The target is a PcfJ domain-containing protein from Hyphomicrobiales.

Target sequence: MAGAALTDWSWSPSKGAATRDAYVIMQLRTAEDLVAESRAMHHCVASYADKCIAGHASIWSLRYRHAGKTQRLLTIELNPRHRAVQIRGFANRVAHADERKVLERWAKARGIELPQT

Starting nanobody, numbered sequentially along the chain: QVQLVETGGGLVQAGGSLRLSCVASGGSFRILFMGWFRQAPGKERDFVAGIIWEGGSAYYQDSVKGRFTISRDNAKNTVYLQMNSLKPEDTAVYYCKAYIVYRSSGKPLYSVWGRGTLVTVSS

Folding the sequences together gives this model.
Amino acid sequence: MAGAALTDWSWSPSKGAATRDAYVIMQLRTAEDLVAESRAMHHCVASYADKCIAGHASIWSLRYRHAGKTQRLLTIELNPRHRAVQIRGFANRVAHADERKVLERWAKARGIELPQT
Amino acid sequence: QVQLVETGGGLVQAGGSLRLSCVASGGSFRILFMGWFRQAPGKERDFVAGIIWEGGSAYYQDSVKGRFTISRDNAKNTVYLQMNSLKPEDTAVYYCKAYIVYRSSGKPLYSVWGRGTLVTVSS
Repeated sequence: MAGAALTDWSWSPSKGAATRDAYVIMQLRTAEDLVAESRAMHHCVASYADKCIAGHASIWSLRYRHAGKTQRLLTIELNPRHRAVQIRGFANRVAHADERKVLERWAKARGIELPQT
Repeated sequence: QVQLVETGGGLVQAGGSLRLSCVASGGSFRILFMGWFRQAPGKERDFVAGIIWEGGSAYYQDSVKGRFTISRDNAKNTVYLQMNSLKPEDTAVYYCKAYIVYRSSGKPLYSVWGRGTLVTVSS
């Protein structure tokens, strides 16, 4: 699958020496990554896999890491112009306000256009 | 090269049932997903139902929930679509689709389509 020309991103809301949590936004680069995301988030892989195969989309996963555990929060579809064309949580829920703020930090850092709320 | 072969289409009266089968074969591959799409005359090809191969999680278009059931047989590389309470608007060519990984290539995801099987539901 074609990858985006963007690198993975992380940000910790906790500063200092005891940084034990982080938000991570990483690209799902393999077929196994896409299927694992689809299964964990209860949204159908068929909704985006063909666009990825054609090179028209890249799929990104927002995750929260704490105490050695990782929680998937959102799945983000980017087009080749780095516009987020879909953002969805578990079972296609919309992003929560605090999650949206994390996405805004990412978007500023990476030159990504987010859709209106 | 992986091929998908659908069987089970035909003519049925409204309220009736059909069971479609699709067998994947050819080469050394892993199936990640199999599913069914349909195309009515003059319309685009639309998702009907799909199943993630590992674990068997099933997904359905809203218009078929409760009437259609997707299932699979791991040993036979086969997906099934049980279609009950059929309506004339279910009339379409039904296509099997798979997302696979060839074991020789490692990571690339490939999509494969079947040739389709016609389902006609008469009033």

All structures and binding outcomes here come from computation rather than from laboratory measurement.

## Variant 1: K107Q

Problem: The binder's Lys107, in CDR3, only grazes the target's Ala31. True or false: K107Q strengthens predicted binding.

Solution: False; predicted binding is essentially unchanged. Gln107 makes the same glancing contact, so the positive charge here seems to matter little. The starting design remains the incumbent.

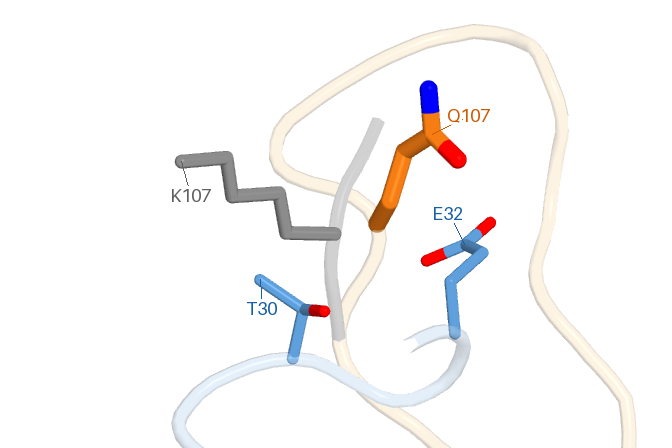
K107Q near the target's Thr30 and Glu32, with the old side chain in gray, the new one in orange and target residues in blue. Dashes in these pictures mark polar contacts in a single prediction; the text follows the consensus of the predictions, so the two can differ.

## Variant 2: Y99L

Problem: The binder's Tyr99, in CDR3, lies against the target's Ala46, Ala49, Asp50 and Ile53 and hydrogen-bonds to Asp50. What happens to predicted binding in the Y99L variant?

Solution: It likely goes down sharply, and the mutation is dropped. No reliable bound arrangement emerges. Leucine has neither a broad ring nor a hydroxyl, and losing both probably removes a central anchor.

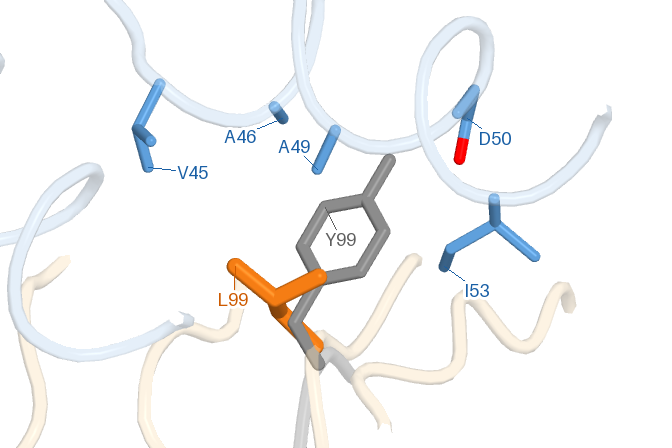
Y99L with the target's Val45, Ala46, Ala49, Asp50 and Ile53.

## Variant 3: L109M

Problem: The binder's Leu109, in CDR3, rests on the target's Met1, Ala31 and Ile53. Is L109M worth synthesizing, judging by its predicted affinity?

Solution: Yes; it is predicted to bind better and becomes the incumbent. Met109 keeps those contacts and adds the target's Ala49. Its longer, flexible, nonpolar side chain probably reaches further across this hydrophobic patch.

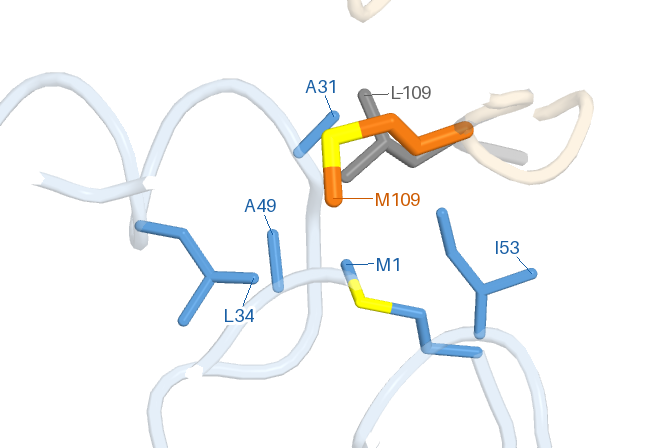
L109M among the target's Met1, Ala31, Leu34, Ala49 and Ile53.

## Variant 4: I52F

Problem: The binder's Ile52, in CDR2, sits against Ser38 and Arg39 on a target helix. Say what I52F does to predicted affinity.

Solution: It raises predicted affinity and joins L109M in the incumbent. Phe52 also reaches the target's Val35, suggesting that a ring covers the helix more fully.

Other contacts rearrange. The binder's Tyr99 gains the target's Val45, and its Ser111 hydrogen-bonds to the target's Asp50. Meanwhile, the binder's Phe33 leaves the target's Cys44 and Ala46, and its Tyr59 loses a hydrogen bond to the backbone of the target's Ser38.

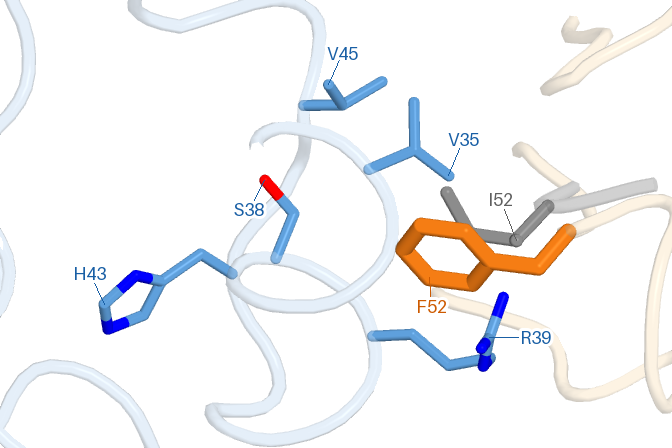
I52F with the target's Val35, Ser38, Arg39, His43 and Val45.

## Variant 5: Y99R

Problem: The binder's Tyr99 now covers the target's Val45, Ala46, Ala49, Asp50 and Ile53, still hydrogen-bonding to Asp50. What verdict does Y99R earn for predicted binding?

Solution: Strongly unfavourable; predicted binding falls steeply and Tyr99 stays. The nanobody docks differently, with Arg99 hydrogen-bonded to the target's Ser14, salt-bridged to Asp21 and resting on Tyr64. Although arginine could in principle pair with the target's Asp50, it apparently cannot replace a ring on the surrounding nonpolar surface.

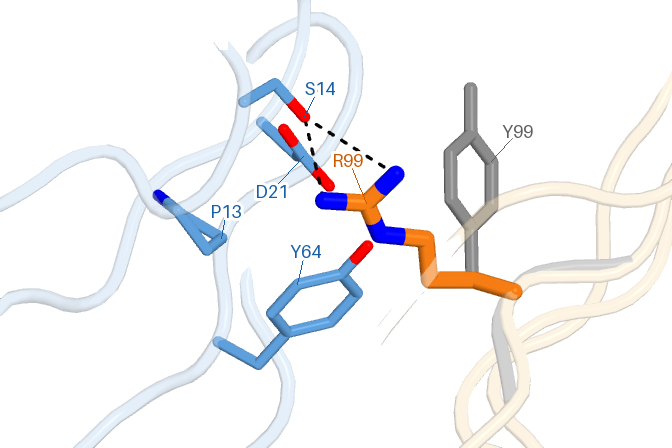
Y99R with the target's Pro13, Ser14, Asp21 and Tyr64, the old binder laid onto the new pose.

## Variant 6: S105T

Problem: The binder's Ser105, in CDR3, makes no lasting contact with the target. True or false: S105T strengthens predicted binding.

Solution: False; predicted binding gets much weaker, and the incumbent stands. Thr105 has no lasting contact either, yet the binder shifts on the target. The contacts do not explain the loss, though threonine's branching might disturb the loop's shape.

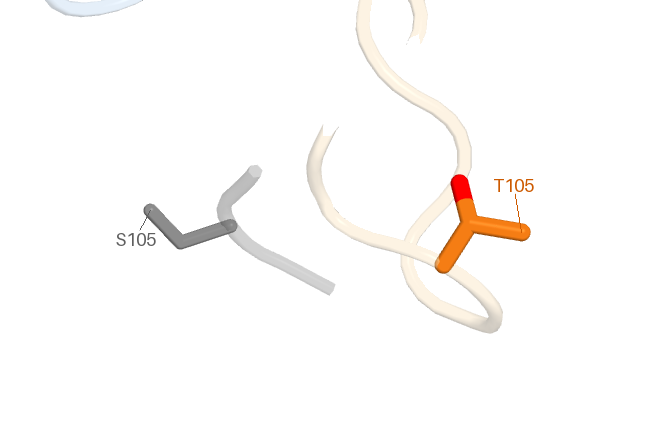
S105T, the old binder laid onto the new pose, with no target residue close enough to draw.

## Variant 7: S105A

Problem: The binder's Ser105 again starts without a stable partner on the target. What happens to predicted binding in the S105A variant?

Solution: It likely stays put, so serine is retained. Ala105 also stays clear of the target. The hydroxyl appears dispensable, which fits the idea that threonine's shape causes its penalty but does not prove it.

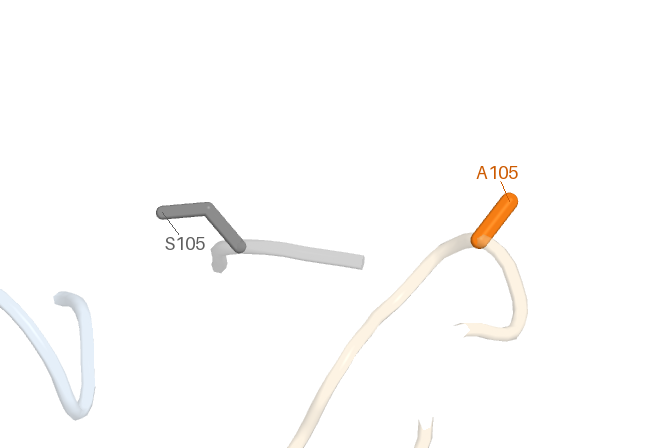
S105A, the old binder laid onto the new pose, with no target residue near enough to show.

## Variant 8: M109R

Problem: In the incumbent, the binder's Met109 nestles against the target's Ala31, Ala49 and Ile53. Is M109R worth synthesizing, given its predicted affinity?

Solution: No; it is predicted to bind far worse and is discarded. The prediction settles on no dependable complex. These three target residues offer no partner for a charge, so burying arginine among them is likely costly.

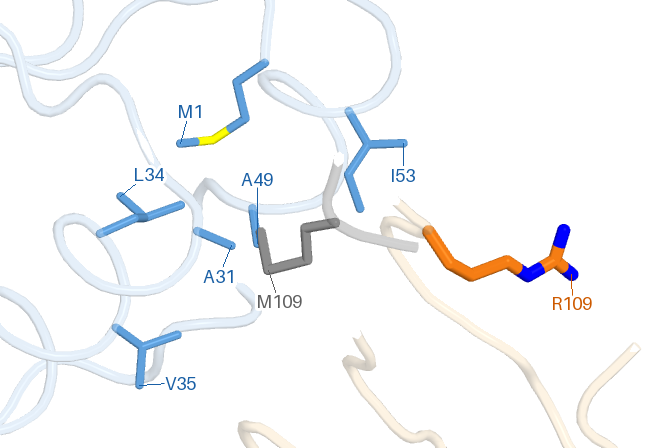
M109R laid onto the earlier design's pose, with the target's Ala31, Leu34, Val35, Ala49 and Ile53.

## Variant 9: Y59L

Problem: The binder's Tyr59, in CDR2, touches the target's Cys44 and hydrogen-bonds to its Asn92. Say what Y59L does to predicted affinity.

Solution: It raises predicted affinity and is carried forward with I52F and L109M. Leu59 gives up the hydrogen bond but contacts both His42 and Cys44 in a target loop. The binder's Phe37 gains the target's Ala46, and its Phe52 gains the target's Val45. A smaller side chain may let this face of the nanobody settle more closely.

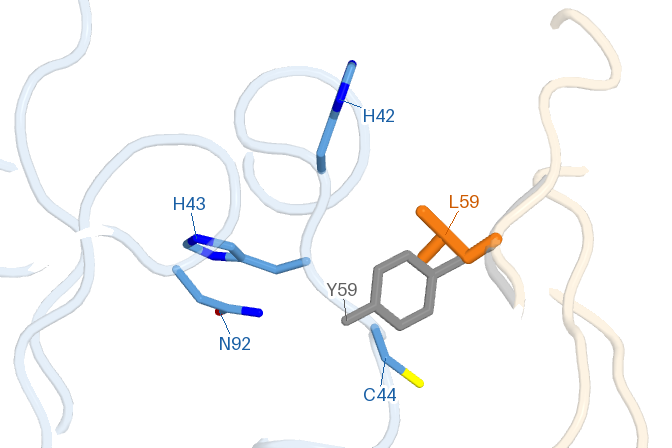
Y59L beside the target's His42, His43, Cys44 and Asn92.

## Variant 10: K97Y

Problem: The binder's Lys97, in CDR3, forms a salt bridge with the target's Asp50. What verdict does K97Y earn for predicted binding?

Solution: Strongly unfavourable; predicted binding drops a long way and Lys97 stays. Tyr97 touches the target's Ala46 but cannot form the salt bridge. The binder's Tyr99 loses the target's Ala46 and its hydrogen bond to Asp50, picking up Ala31 and Val35 instead. The binder's Phe52 also leaves the target's Val45. The mutation seems both to remove a charge pair and to displace the neighbouring anchor.

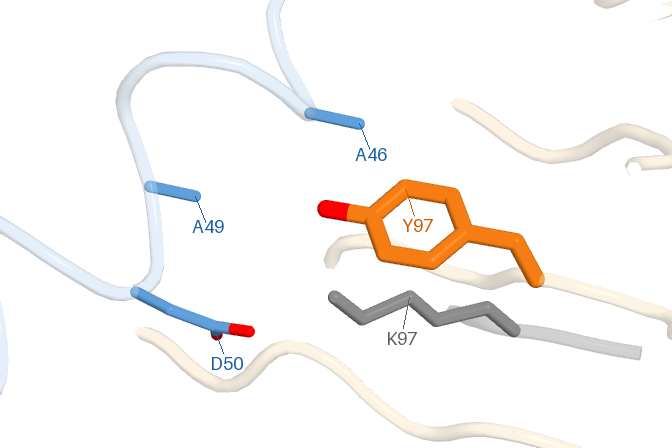
K97Y with the target's Ala46, Ala49 and Asp50.

## Variant 11: Y99W

Problem: The binder's Tyr99 spans the target's Val45, Ala46, Ala49, Asp50 and Ile53, with a hydrogen bond to Asp50. True or false: Y99W strengthens predicted binding.

Solution: False; predicted binding gets weaker, and the incumbent holds. Trp99 keeps the hydrogen bond but packs against only the target's Ala46 and Ala49. The binder's Phe37, Phe52 and Leu59 lose the target's Ala46, Val45 and His42, respectively. An aromatic hydrogen-bond donor seems to preserve part of tyrosine's role, while the larger ring probably fits less snugly.

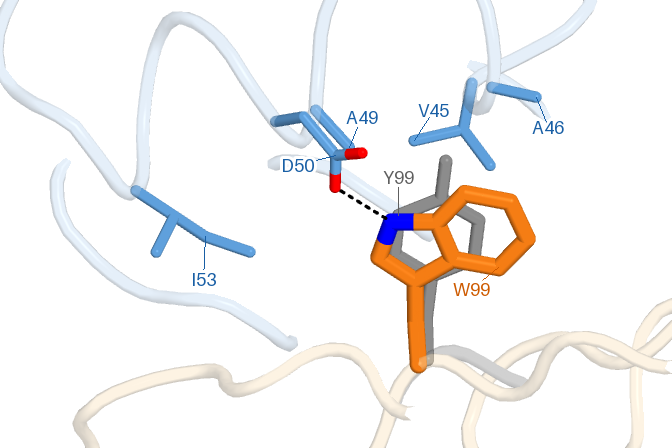
Y99W against the target's Val45, Ala46, Ala49, Asp50 and Ile53.

## Variant 12: Y99M

Problem: The binder's Tyr99 still hydrogen-bonds to the target's Asp50 and covers the helix from Val45 to Ile53. What happens to predicted binding in the Y99M variant?

Solution: It likely goes down steeply, so Tyr99 remains. Met99 reaches only the target's Ala46 and Ala49, without the hydrogen bond, and the binder's Phe52 loses the target's Val45. The binder's Phe33 and Lys97 gain contact with the target's Ala46, Lys97 also bonding to its backbone, but this does not compensate. Hydrophobicity alone appears insufficient here.

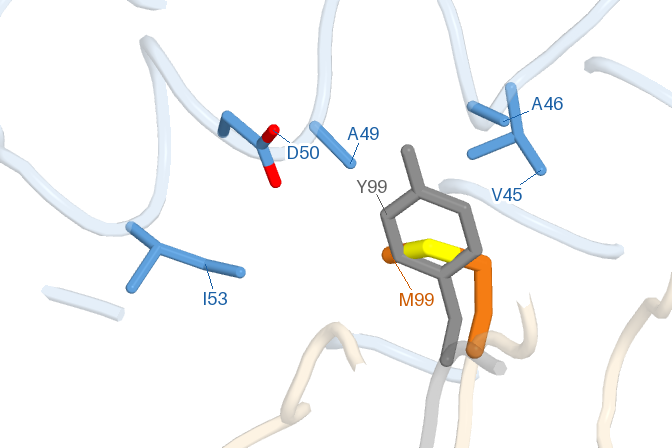
Y99M with the target's Val45, Ala46, Ala49, Asp50 and Ile53.

## Variant 13: E54D/A58T/K107L

Problem: In the binder's CDR2, Glu54 lies against the target's Arg39 and salt-bridges to it, while Ala58 has no lasting contact. The binder's Lys107 brushes the target's Ala31. Is E54D/A58T/K107L worth synthesizing, judging by its predicted affinity?

Solution: No; it is predicted to bind worse, and none of the three mutations is kept. Asp54 scarcely reaches the target's Arg39, Thr58 makes no stable contact, and Leu107 meets the target's Thr30. The binder's Leu59 also loses the target's Cys44. Shortening the acidic side chain out of salt-bridge range is a plausible cause, but the mutations are not tested separately.

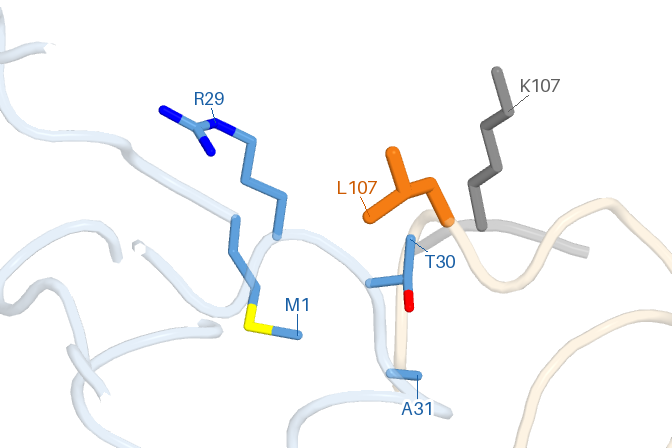
K107L, from the triple variant, near the target's Met1, Arg29, Thr30 and Ala31.

## Variant 14: S104A

Problem: The binder's Ser104, in CDR3, has no consistent contact with the target. Say what S104A does to predicted affinity.

Solution: It leaves predicted affinity about the same, and the incumbent is unchanged. Ala104 does not engage the target either, so removing the hydroxyl probably costs the interface nothing.

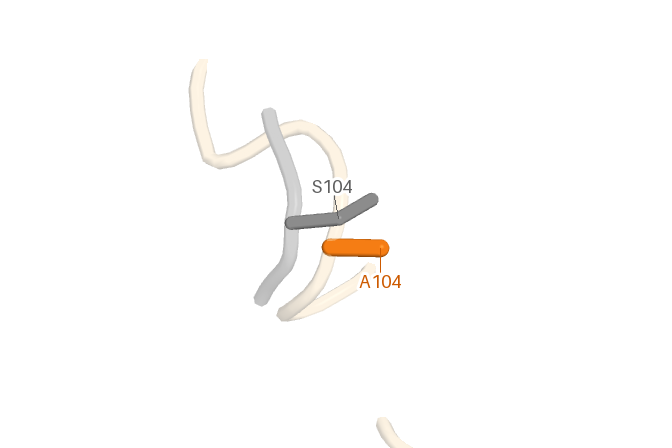
S104A, with no target residue close enough to draw.

## Variant 15: M109W

Problem: The binder's Met109 sits on the target's Ala31, Ala49 and Ile53. What verdict does M109W earn for predicted binding?

Solution: Strongly unfavourable; predicted binding is much weaker and the mutation is set aside. Trp109 keeps those contacts and adds the target's Leu34. However, the binder's Phe52 loses the target's Val45, and its Glu54 loses the salt bridge to the target's Arg39. The bulky ring may wedge the partners apart, gaining locally at the expense of CDR2.

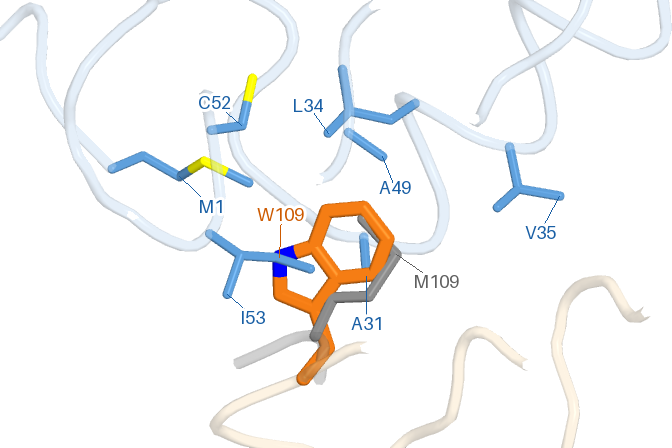
M109W among the target's Ala31, Leu34, Val35, Ala49, Cys52 and Ile53.

## Variant 16: F52Y/P108E/M109L

Problem: The binder's Phe52 contacts the target's Val35, Ser38, Arg39 and Val45. In the binder's CDR3, Pro108 has no lasting contact, and Met109 touches the target's Ala31, Ala49 and Ile53. True or false: F52Y/P108E/M109L strengthens predicted binding.

Solution: True; predicted binding improves, making this the incumbent. Tyr52 keeps the ring's contacts and adds hydrogen bonds to the target's Ser38 and to the backbone of His43 and Val45. Glu108 only skims the target's Ala31, while Leu109 holds Ala31 and Ile53 but loses Ala49. The binder's Lys107 now rests on the target's Thr30 and forms a backbone-to-backbone hydrogen bond with Ala31, and the binder's Leu59 leaves the target's His42.

The new hydrogen bonds plausibly outweigh the lost packing, but no single mutation can be credited.

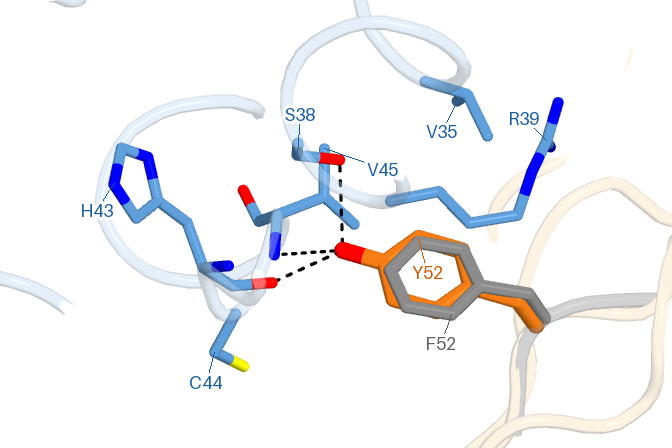
F52Y, from the triple variant, with the target's Val35, Ser38, Arg39, His43, Cys44 and Val45.

## What the predictions favour

The best design is variant 16, predicted to bind far better than the start, with a confidently modelled interface. Its net mutations are I52Y/Y59L/P108E, since position 109 returns to leucine.

Final sequence: QVQLVETGGGLVQAGGSLRLSCVASGGSFRILFMGWFRQAPGKERDFVAGIYWEGGSALYQDSVKGRFTISRDNAKNTVYLQMNSLKPEDTAVYYCKAYIVYRSSGKELYSVWGRGTLVTVSS

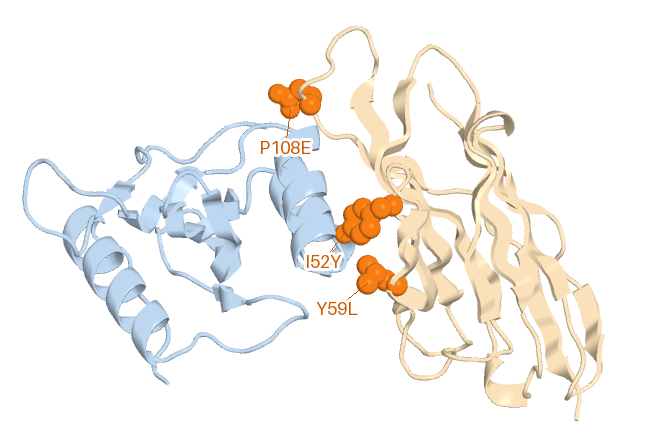
The whole final complex, with the target pale blue, the binder pale orange and side chains that differ from the start as orange spheres.

The predictions favour a binder that covers two target helices and the loop between them. At the target's Asp50, they favour the binder's Tyr99 for ring packing and a hydrogen bond, Lys97 for a salt bridge and Ser111 for a further hydrogen bond. Binder position 52 suits an aromatic ring, with tyrosine adding polar bonds in the best design. Position 59 prefers leucine to tyrosine, and position 109 suits a medium-sized nonpolar residue, leucine or methionine.

Around this core, the binder's Arg30 and Glu54 pair with the target's Glu32 and Arg39, and its Leu32, Phe33 and Phe47 supply nonpolar contacts, though none is tested alone.

The predictions argue against replacing the binder's Tyr99, putting tyrosine at 97, or placing arginine or tryptophan at 109. Shortening its Glu54 is also suspect. Binder positions 104 and 105 tolerate alanine, but threonine at 105 is best avoided despite lying outside the interface.